# Fitting a nanobody to a strand and helix of a DUF167 protein

The surface this nanobody covers consists of a short β-strand, the end of a helix and the loops beside them, with a mix of charged and hydrophobic side chains. It belongs to a DUF167 domain-containing protein from the Parcubacteria group, and the sequence used may be just one domain. All structures and binding effects described here are predicted by computation, and none has been measured in a laboratory.

Target: MKEYRIKVLAEQKRESVERARDGRLLVSVNAKRVEGRANERARGLVAEFLSVPVCDVSIVRGHNLPTKTIRVRTA

Starting nanobody: QVQLVESGGGLVQAGGSLRLSCAASGYTSSILAIGWFRQAPGKEREGVAAMLWRSGVELYADSVKGRFTISRDKGKNTVYLQMDSLKPEDTATYYCAAKVRTGSGRYVEHWGQGTQVTVSS

Folding the sequences together gives this model.
Amino acid sequence: MKEYRIKVLAEQKRESVERARDGRLLVSVNAKRVEGRANERARGLVAEFLSVPVCDVSIVRGHNLPTKTIRVRTA
Amino acid sequence: QVQLVESGGGLVQAGGSLRLSCAASGYTSSILAIGWFRQAPGKEREGVAAMLWRSGVELYADSVKGRFTISRDKGKNTVYLQMDSLKPEDTATYYCAAKVRTGSGRYVEHWGQGTQVTVSS
């Protein structure tokens, strides 16, 4: 299990994932800022960035905040 | 099973441009990402740019942002690296690499043989 701090920016024209120097993932999504939609798209991009199945990526803290903690199930 | 063929390297003056190509062939339906790494003599290999295959998200090292552009022809499983405003410190062997999913959620990396890029001042 590994945890990441991420910051999610919703409603962006371009989607991106960047690793900041402090270890956070900066995730821009083209999804509306409605509960659940931006979070689901962010999970998908993070999963692809880390090369893991999306079902192994969960938000464990900060569901309603731009800065969230995710947990990644590792094998 | 996946084979990567690089092309486009060469000698160029500072400020010039080159375009690298990487064509993937074989069992390509499981490609997760294709990208470029480089290694200069005496230095560690570093990532340059990559493309996440499903989303098309482009990733860049800070040292090349604004100068290098990764793109793809998804129909041919080919990625390109357009390198503009080249500097002598970009001199390196450039490697194409692909992450390819195996069974059970793991992946393997496939690497090309590398192409030399030399930037003279």

Numbering is sequential along each chain, with no antibody scheme. Each round makes substitutions in the reference, meaning the best design so far. At first that is the starting nanobody, which the model cannot place on the target with confidence.

## The CDR2 and CDR3 loops

Round 1 tries L52K + S55Y in CDR2 with K99L in CDR3, and predicted binding is weaker. Neither design has a reliable pose, so contacts cannot explain the difference.

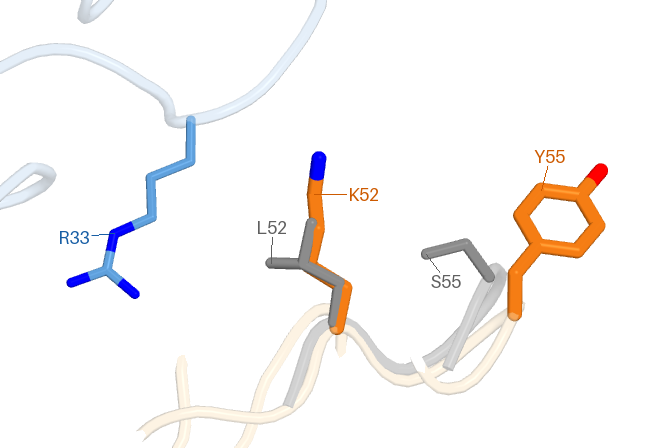
S55Y and L52K near target Arg33, with the old binder laid onto the new pose, old side chains in gray, new ones in orange and target residues in blue. The close-ups each come from a single predicted structure, whose polar contacts are dashed; the description keeps to bonds found in a majority of the models.

In round 2, L52N + W53K + K99Q is predicted to impair binding. Two hydrophobic CDR2 side chains become polar and CDR3 loses a charge, but the placement stays uncertain and no single cause can be identified.

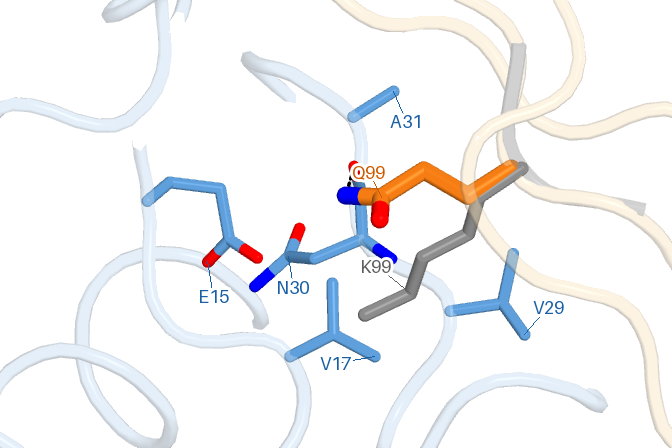
K99Q with target Glu15, Val17, Val29, Asn30 and Ala31, the old binder laid onto the new pose.

With L59F in round 3, the modelled interaction gets weaker. This puts an aromatic ring at the end of CDR2, again without a dependable pose to interpret.

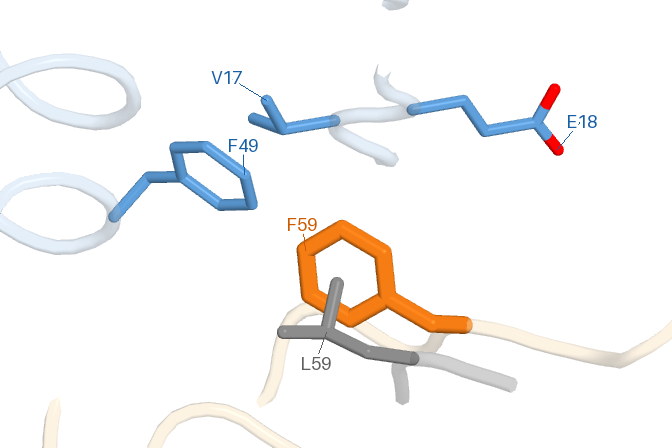
L59F with target Val17, Glu18 and Phe49.

Round 4 tests K99R, which is predicted to improve binding. A credible pose now appears, with the binder's Arg99 hydrogen bonding to target Ser51 just past the helix. Arginine keeps lysine's charge but reaches farther and offers more hydrogen bond donors, which may help it anchor there. This design becomes the reference.

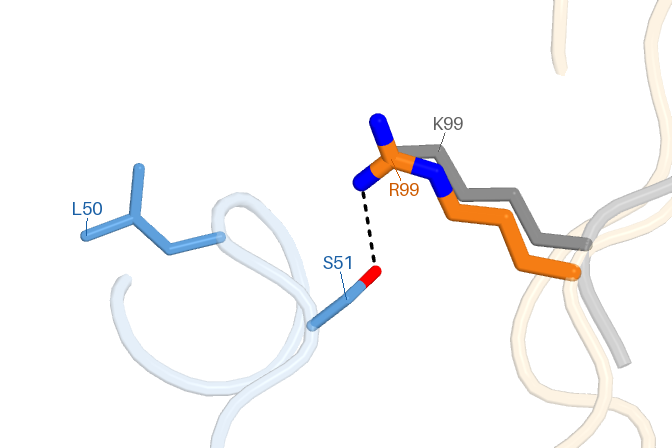
K99R with target Leu50 and Ser51.

## The strand and the neighbouring helix

Round 5 combines A33M in CDR1 with V57A + E58F in CDR2, and the modelled interaction gets stronger. Binder Ala33 had no consistent contact, whereas Met33 rests against target Phe49. Val57 lay against target Glu15 and Ser16, and the smaller Ala57 meets Glu15 and Leu45.

The binder's Glu58 only grazed target Arg14. Phe58 covers Arg14, Glu15 and Ser16, while its backbone hydrogen bonds to the backbones of Glu15 and Val17, much as paired β-strands do. The ring may help seat that pairing, but the credit cannot be divided among the substitutions. All three are carried forward.

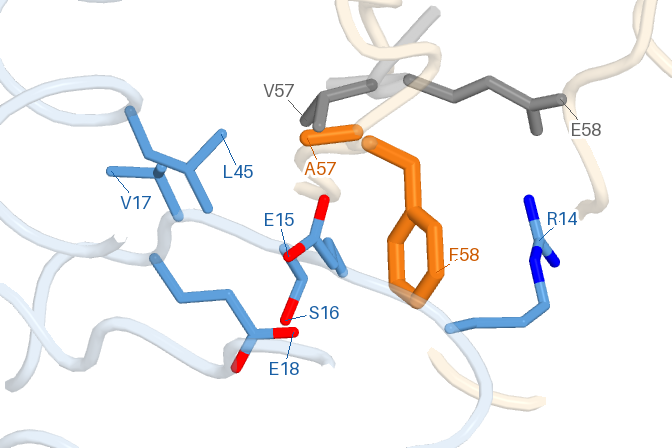
V57A and E58F with target Arg14 through Glu18 and Leu45.

S30G, in round 6, leaves predicted binding about the same. Neither serine nor glycine at this CDR1 position makes lasting contact with the target, and the reference keeps Ser30.

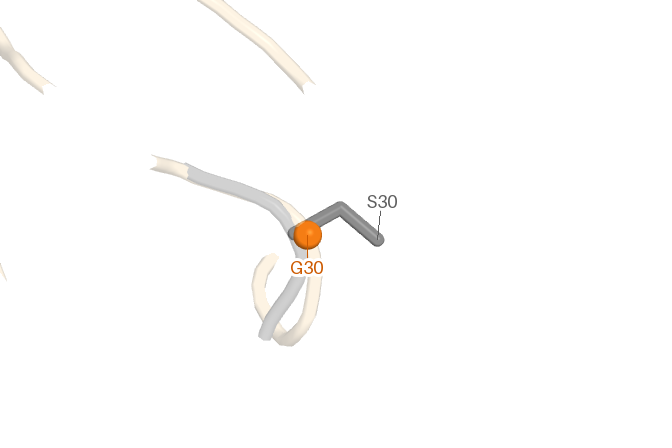
S30G, with no target residue close enough to be drawn.

## Around the end of the helix

Round 7 pairs L32M with R99P, and predicted binding is far weaker. In the reference, binder Leu32 brushes target Glu48 and Ser51, and Arg99 hydrogen bonds to Ser51 and the Phe49 backbone. The variant has no reliable pose. Proline cannot donate those bonds and constrains the backbone, a plausible cause, though Met32 may contribute.

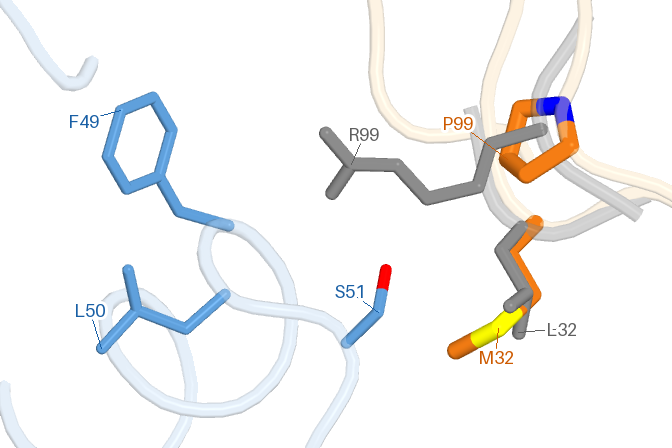
L32M and R99P with target Phe49, Leu50 and Ser51, the variant laid onto the earlier pose.

In round 8, L52Y + Y107Q is predicted to impair binding severely. Binder Leu52 had nestled against target Glu48 and Phe49, and Tyr107 in CDR3 against Ser51, but the model can no longer settle on a placement. Tyrosine may crowd the helix, or glutamine may be too polar to replace the ring's packing.

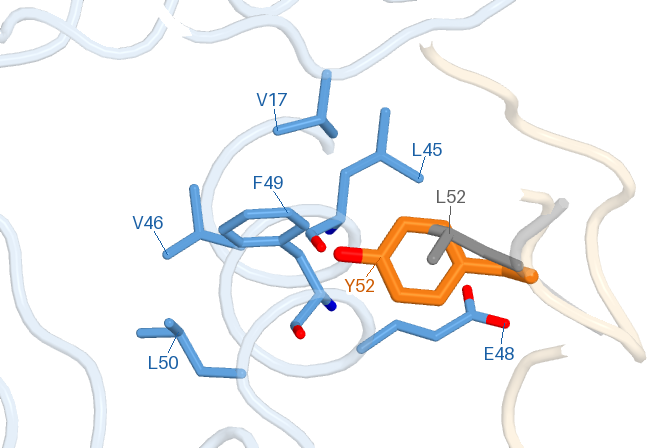
L52Y with target Val17, Leu45, Glu48 and Phe49, the variant laid onto the earlier pose.

The modelled interaction gets much weaker with L32I in round 9. Where leucine lightly touched target Glu48 and Ser51, isoleucine presses on Ser51, and the neighbouring binder Met33 loses its packing against Phe49. Branching closer to the backbone may shift CDR1, although these modest contact changes do not fully explain so large a drop.

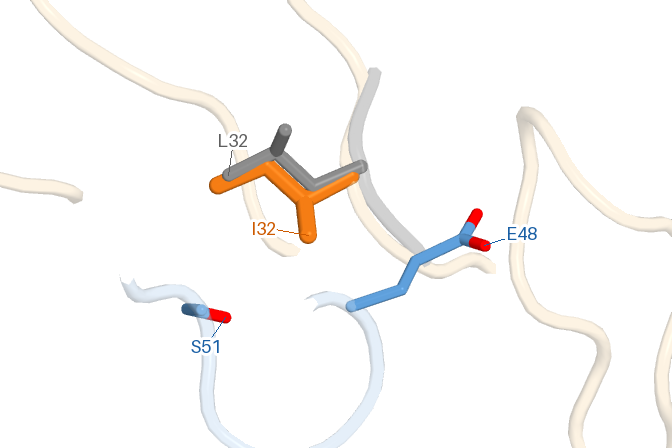
L32I with target Glu48 and Ser51.

## Along the strand

Round 10 makes L59A, and predicted binding is stronger. Binder Leu59 sat against target Val17 and Phe49, while Ala59 lies against Glu18. Binder Ala57 also gains contact with Ser16, and the backbone of framework Tyr60 now hydrogen bonds to Glu18. Giving up hydrophobic bulk seems to let this stretch settle closer along the target strand. The reference takes Ala59.

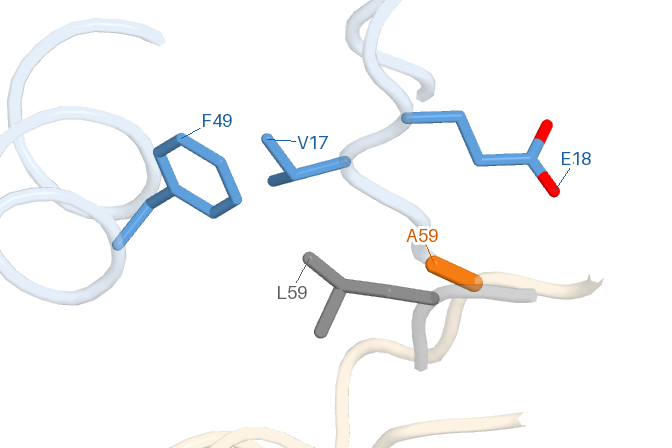
L59A with target Val17, Glu18 and Phe49.

A57Q, in round 11, is predicted to impair binding greatly. The binder's alanine fitted against target Glu15, Ser16 and Leu45, and with glutamine no trustworthy pose remains. The space between strand and helix probably cannot take the longer side chain.

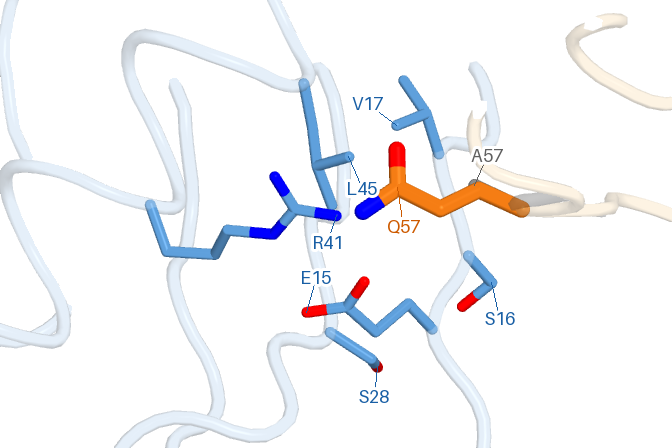
A57Q with target Glu15, Ser16, Val17, Arg41 and Leu45, the variant laid onto the earlier pose.

## From the Ser51 loop across to the strand

With I34M + Y107L in round 12, the modelled interaction gets stronger. Binder position 34 has no stable target contact before or after, and Leu107 leans on target Ser51 as tyrosine did. The gains lie elsewhere: framework Asp62 forms a salt bridge with target Arg21, and CDR3 Arg101 hydrogen bonds to the Ser51 backbone. A small adjustment of the binder's seating could explain this, but either substitution might be responsible. Both join the reference.

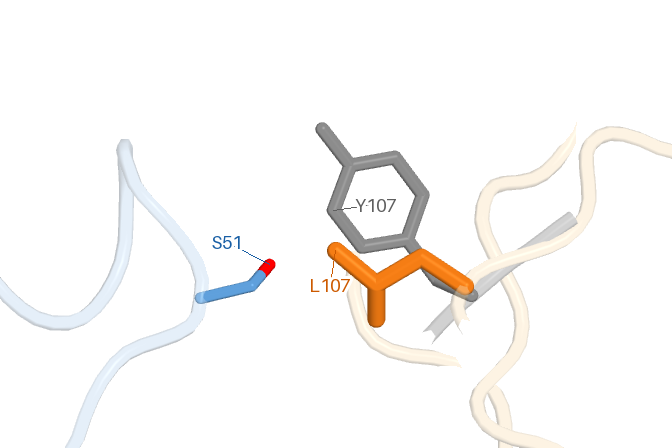
Y107L with target Ser51.

Round 13 tries A57L, and predicted binding is far weaker. Binder Ala57 was tucked against target Glu15 and Ser16, whereas the leucine variant cannot be placed reliably. Since nonpolar leucine fares as poorly as polar glutamine, size looks like the limiting factor.

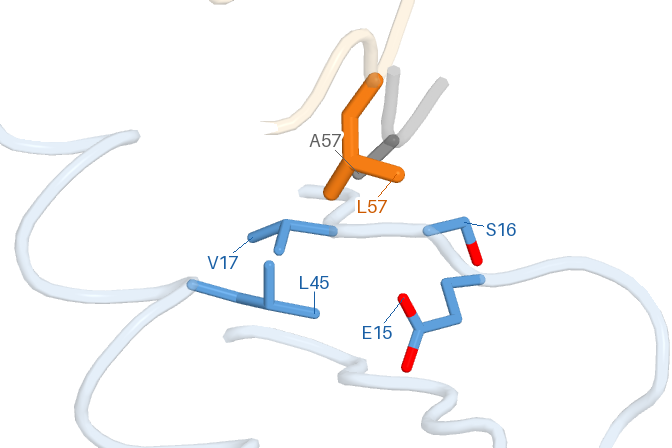
A57L with target Glu15, Ser16, Val17 and Leu45.

In round 14, F58L + L107T is predicted to impair binding sharply. Binder Leu58 keeps the backbone bond to target Glu15, but loses the one to Val17 and the ring's packing over Arg14, Glu15 and Ser16. Thr107 makes only glancing contact with Ser51, and Tyr60 loses its bond to Glu18. Binder Met33 gains packing on Phe49, which does not make up for this. Both sides of the interface appear to loosen, so neither substitution can be blamed alone.

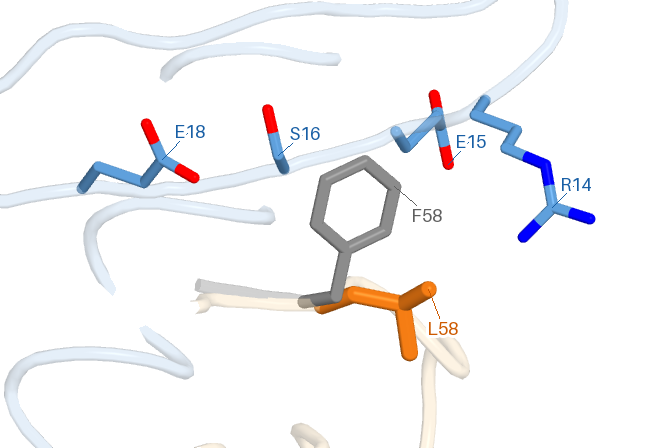
F58L with target Arg14, Glu15, Ser16 and Glu18.

Round 15 brings L52W + F58Y + R99G, and the modelled interaction gets much weaker, leaving no convincing pose. Tryptophan adds bulk where binder Leu52 met target Glu48 and Phe49, tyrosine adds a hydroxyl to the ring lying on the strand, and glycine removes the side chain that bonded to Phe49 and Ser51. Any of these could matter.

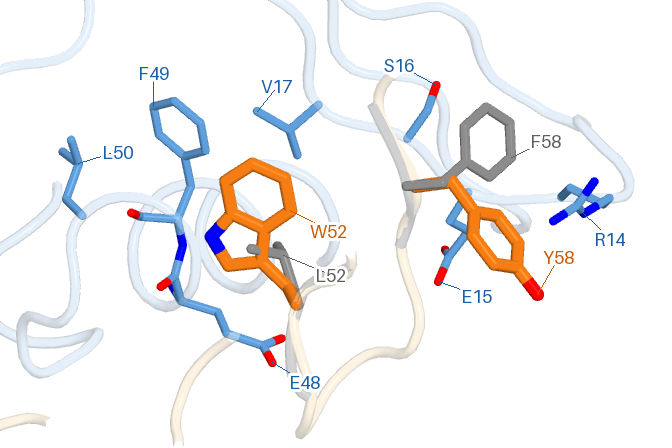
L52W and F58Y with target Arg14 through Val17, Glu48 and Phe49, the variant laid onto the earlier pose.

## CDR2 against the helix and strand

Predicted binding is much weaker with S55W in round 16. Binder Ser55 hydrogen bonds to target Glu48 through both its backbone and its side chain, and the tryptophan variant has no dependable placement. A small hydroxyl suits a nearby carboxylate, while an indole removes that hydroxyl and probably crowds the helix.

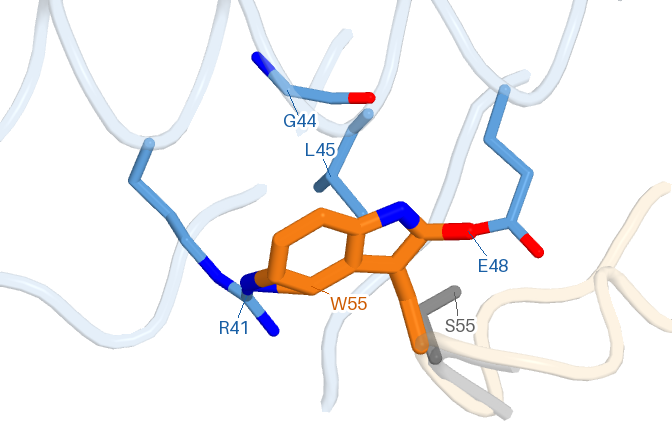
S55W with target Arg41, Gly44, Leu45 and Glu48.

Round 17 tests A57W + R101F, which is predicted to impair binding heavily, and the pose becomes uncertain. Tryptophan far outsizes the binder alanine that sat against target Glu15 and Ser16, consistent with the size limit inferred earlier. Phenylalanine also lacks the donors with which Arg101 can reach the Ser51 backbone, though that effect is not isolated.

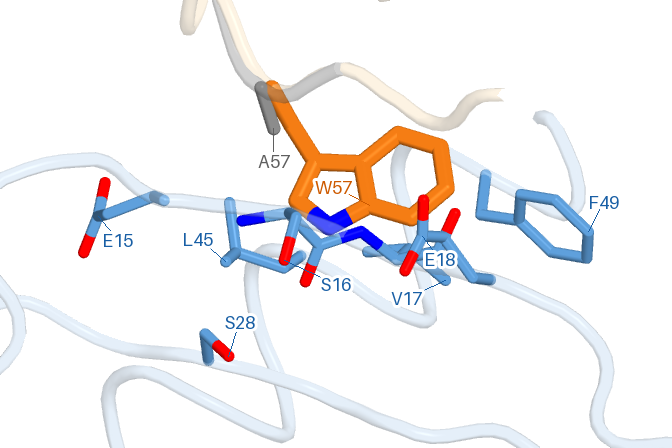
A57W with target Glu15 through Glu18, Leu45 and Phe49, the variant laid onto the earlier pose.

With F58Y + R99K + L107D in round 18, the modelled interaction gets far weaker and no reliable pose emerges. Tyrosine alters the binder ring that covered target Arg14 to Ser16, and aspartate puts a charge where leucine packed on Ser51. Lysine replaces the arginine bonded to Phe49 and Ser51, undoing round 4, which makes it a likely contributor.

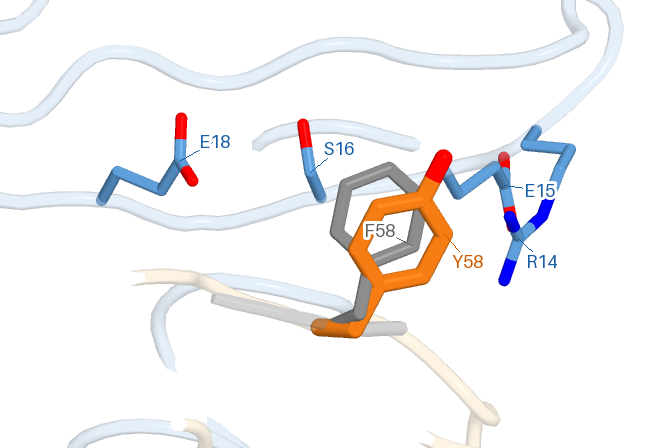
F58Y with target Arg14, Glu15, Ser16 and Glu18, the variant laid onto the earlier pose.

In round 19, M33I + A59L is predicted to impair binding. Binder Met33 only skims target Phe49 in this reference, and Ile33 lightly touches Glu48, Phe49 and Ser51. Ala59 had faint contact with Val17 and Glu18, whereas Leu59 packs against Phe49, and Tyr60 loses its backbone bond to Glu18. This mirrors round 10 and suggests that leucine holds the binder off the strand, though Ile33 may play a part.

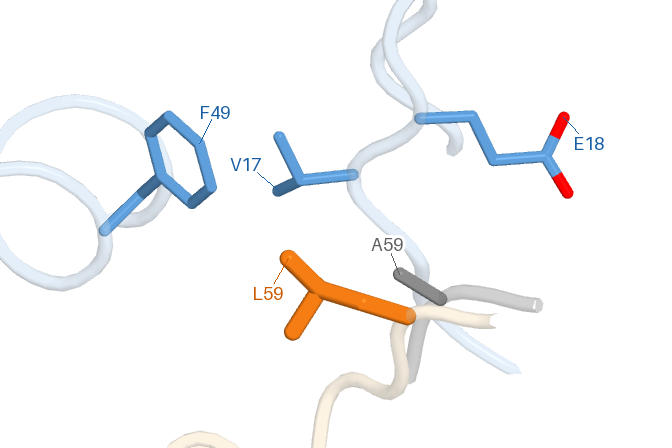
A59L with target Val17, Glu18 and Phe49.

## What the target wants from a binder

The best design is the reference from round 12, carrying A33M + I34M + V57A + E58F + L59A + K99R + Y107L. Its predicted binding is far stronger than that of the starting nanobody, and its interface is modelled with confidence.

Best design: QVQLVESGGGLVQAGGSLRLSCAASGYTSSILMMGWFRQAPGKEREGVAAMLWRSGAFAYADSVKGRFTISRDKGKNTVYLQMDSLKPEDTATYYCAARVRTGSGRLVEHWGQGTQVTVSS

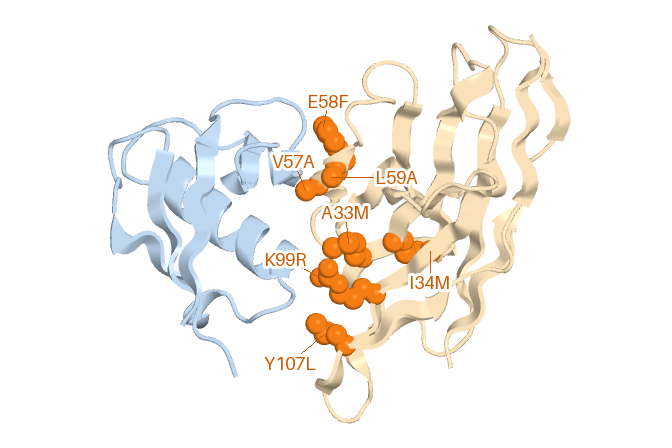
The whole complex, with the target in pale blue, the binder in pale orange and the side chains that differ from the start as orange spheres.

Along the target strand, the predictions favor close backbone pairing, with binder Phe58 lying over Arg14 to Ser16 between small residues at 57 and 59. The framework extends this contact: Tyr60 hydrogen bonds to target Glu18 through its backbone, while Lys65 and Asp62 form salt bridges with Glu18 and Arg21, respectively.

At the helix, they favor a medium-sized hydrophobic Leu52 against target Glu48 and Phe49, and a small, polar Ser55. The backbones of binder Trp53, Arg54 and Ser55 all hydrogen bond to Glu48. At the helix end, the preference is for Arg99 bonding to target Phe49 and Ser51, supported by Arg101 and the nonpolar Leu107.

The clearest things to avoid in the predictions are long or bulky side chains at binder position 57, tryptophan at 55, isoleucine at 32, and leucine or phenylalanine at 59. Keeping arginine at 99 is also favored, as it outperforms lysine in a direct comparison. Replacing Leu52 or Phe58, or making 107 polar, looks unfavorable too, but those substitutions were tested only in combination.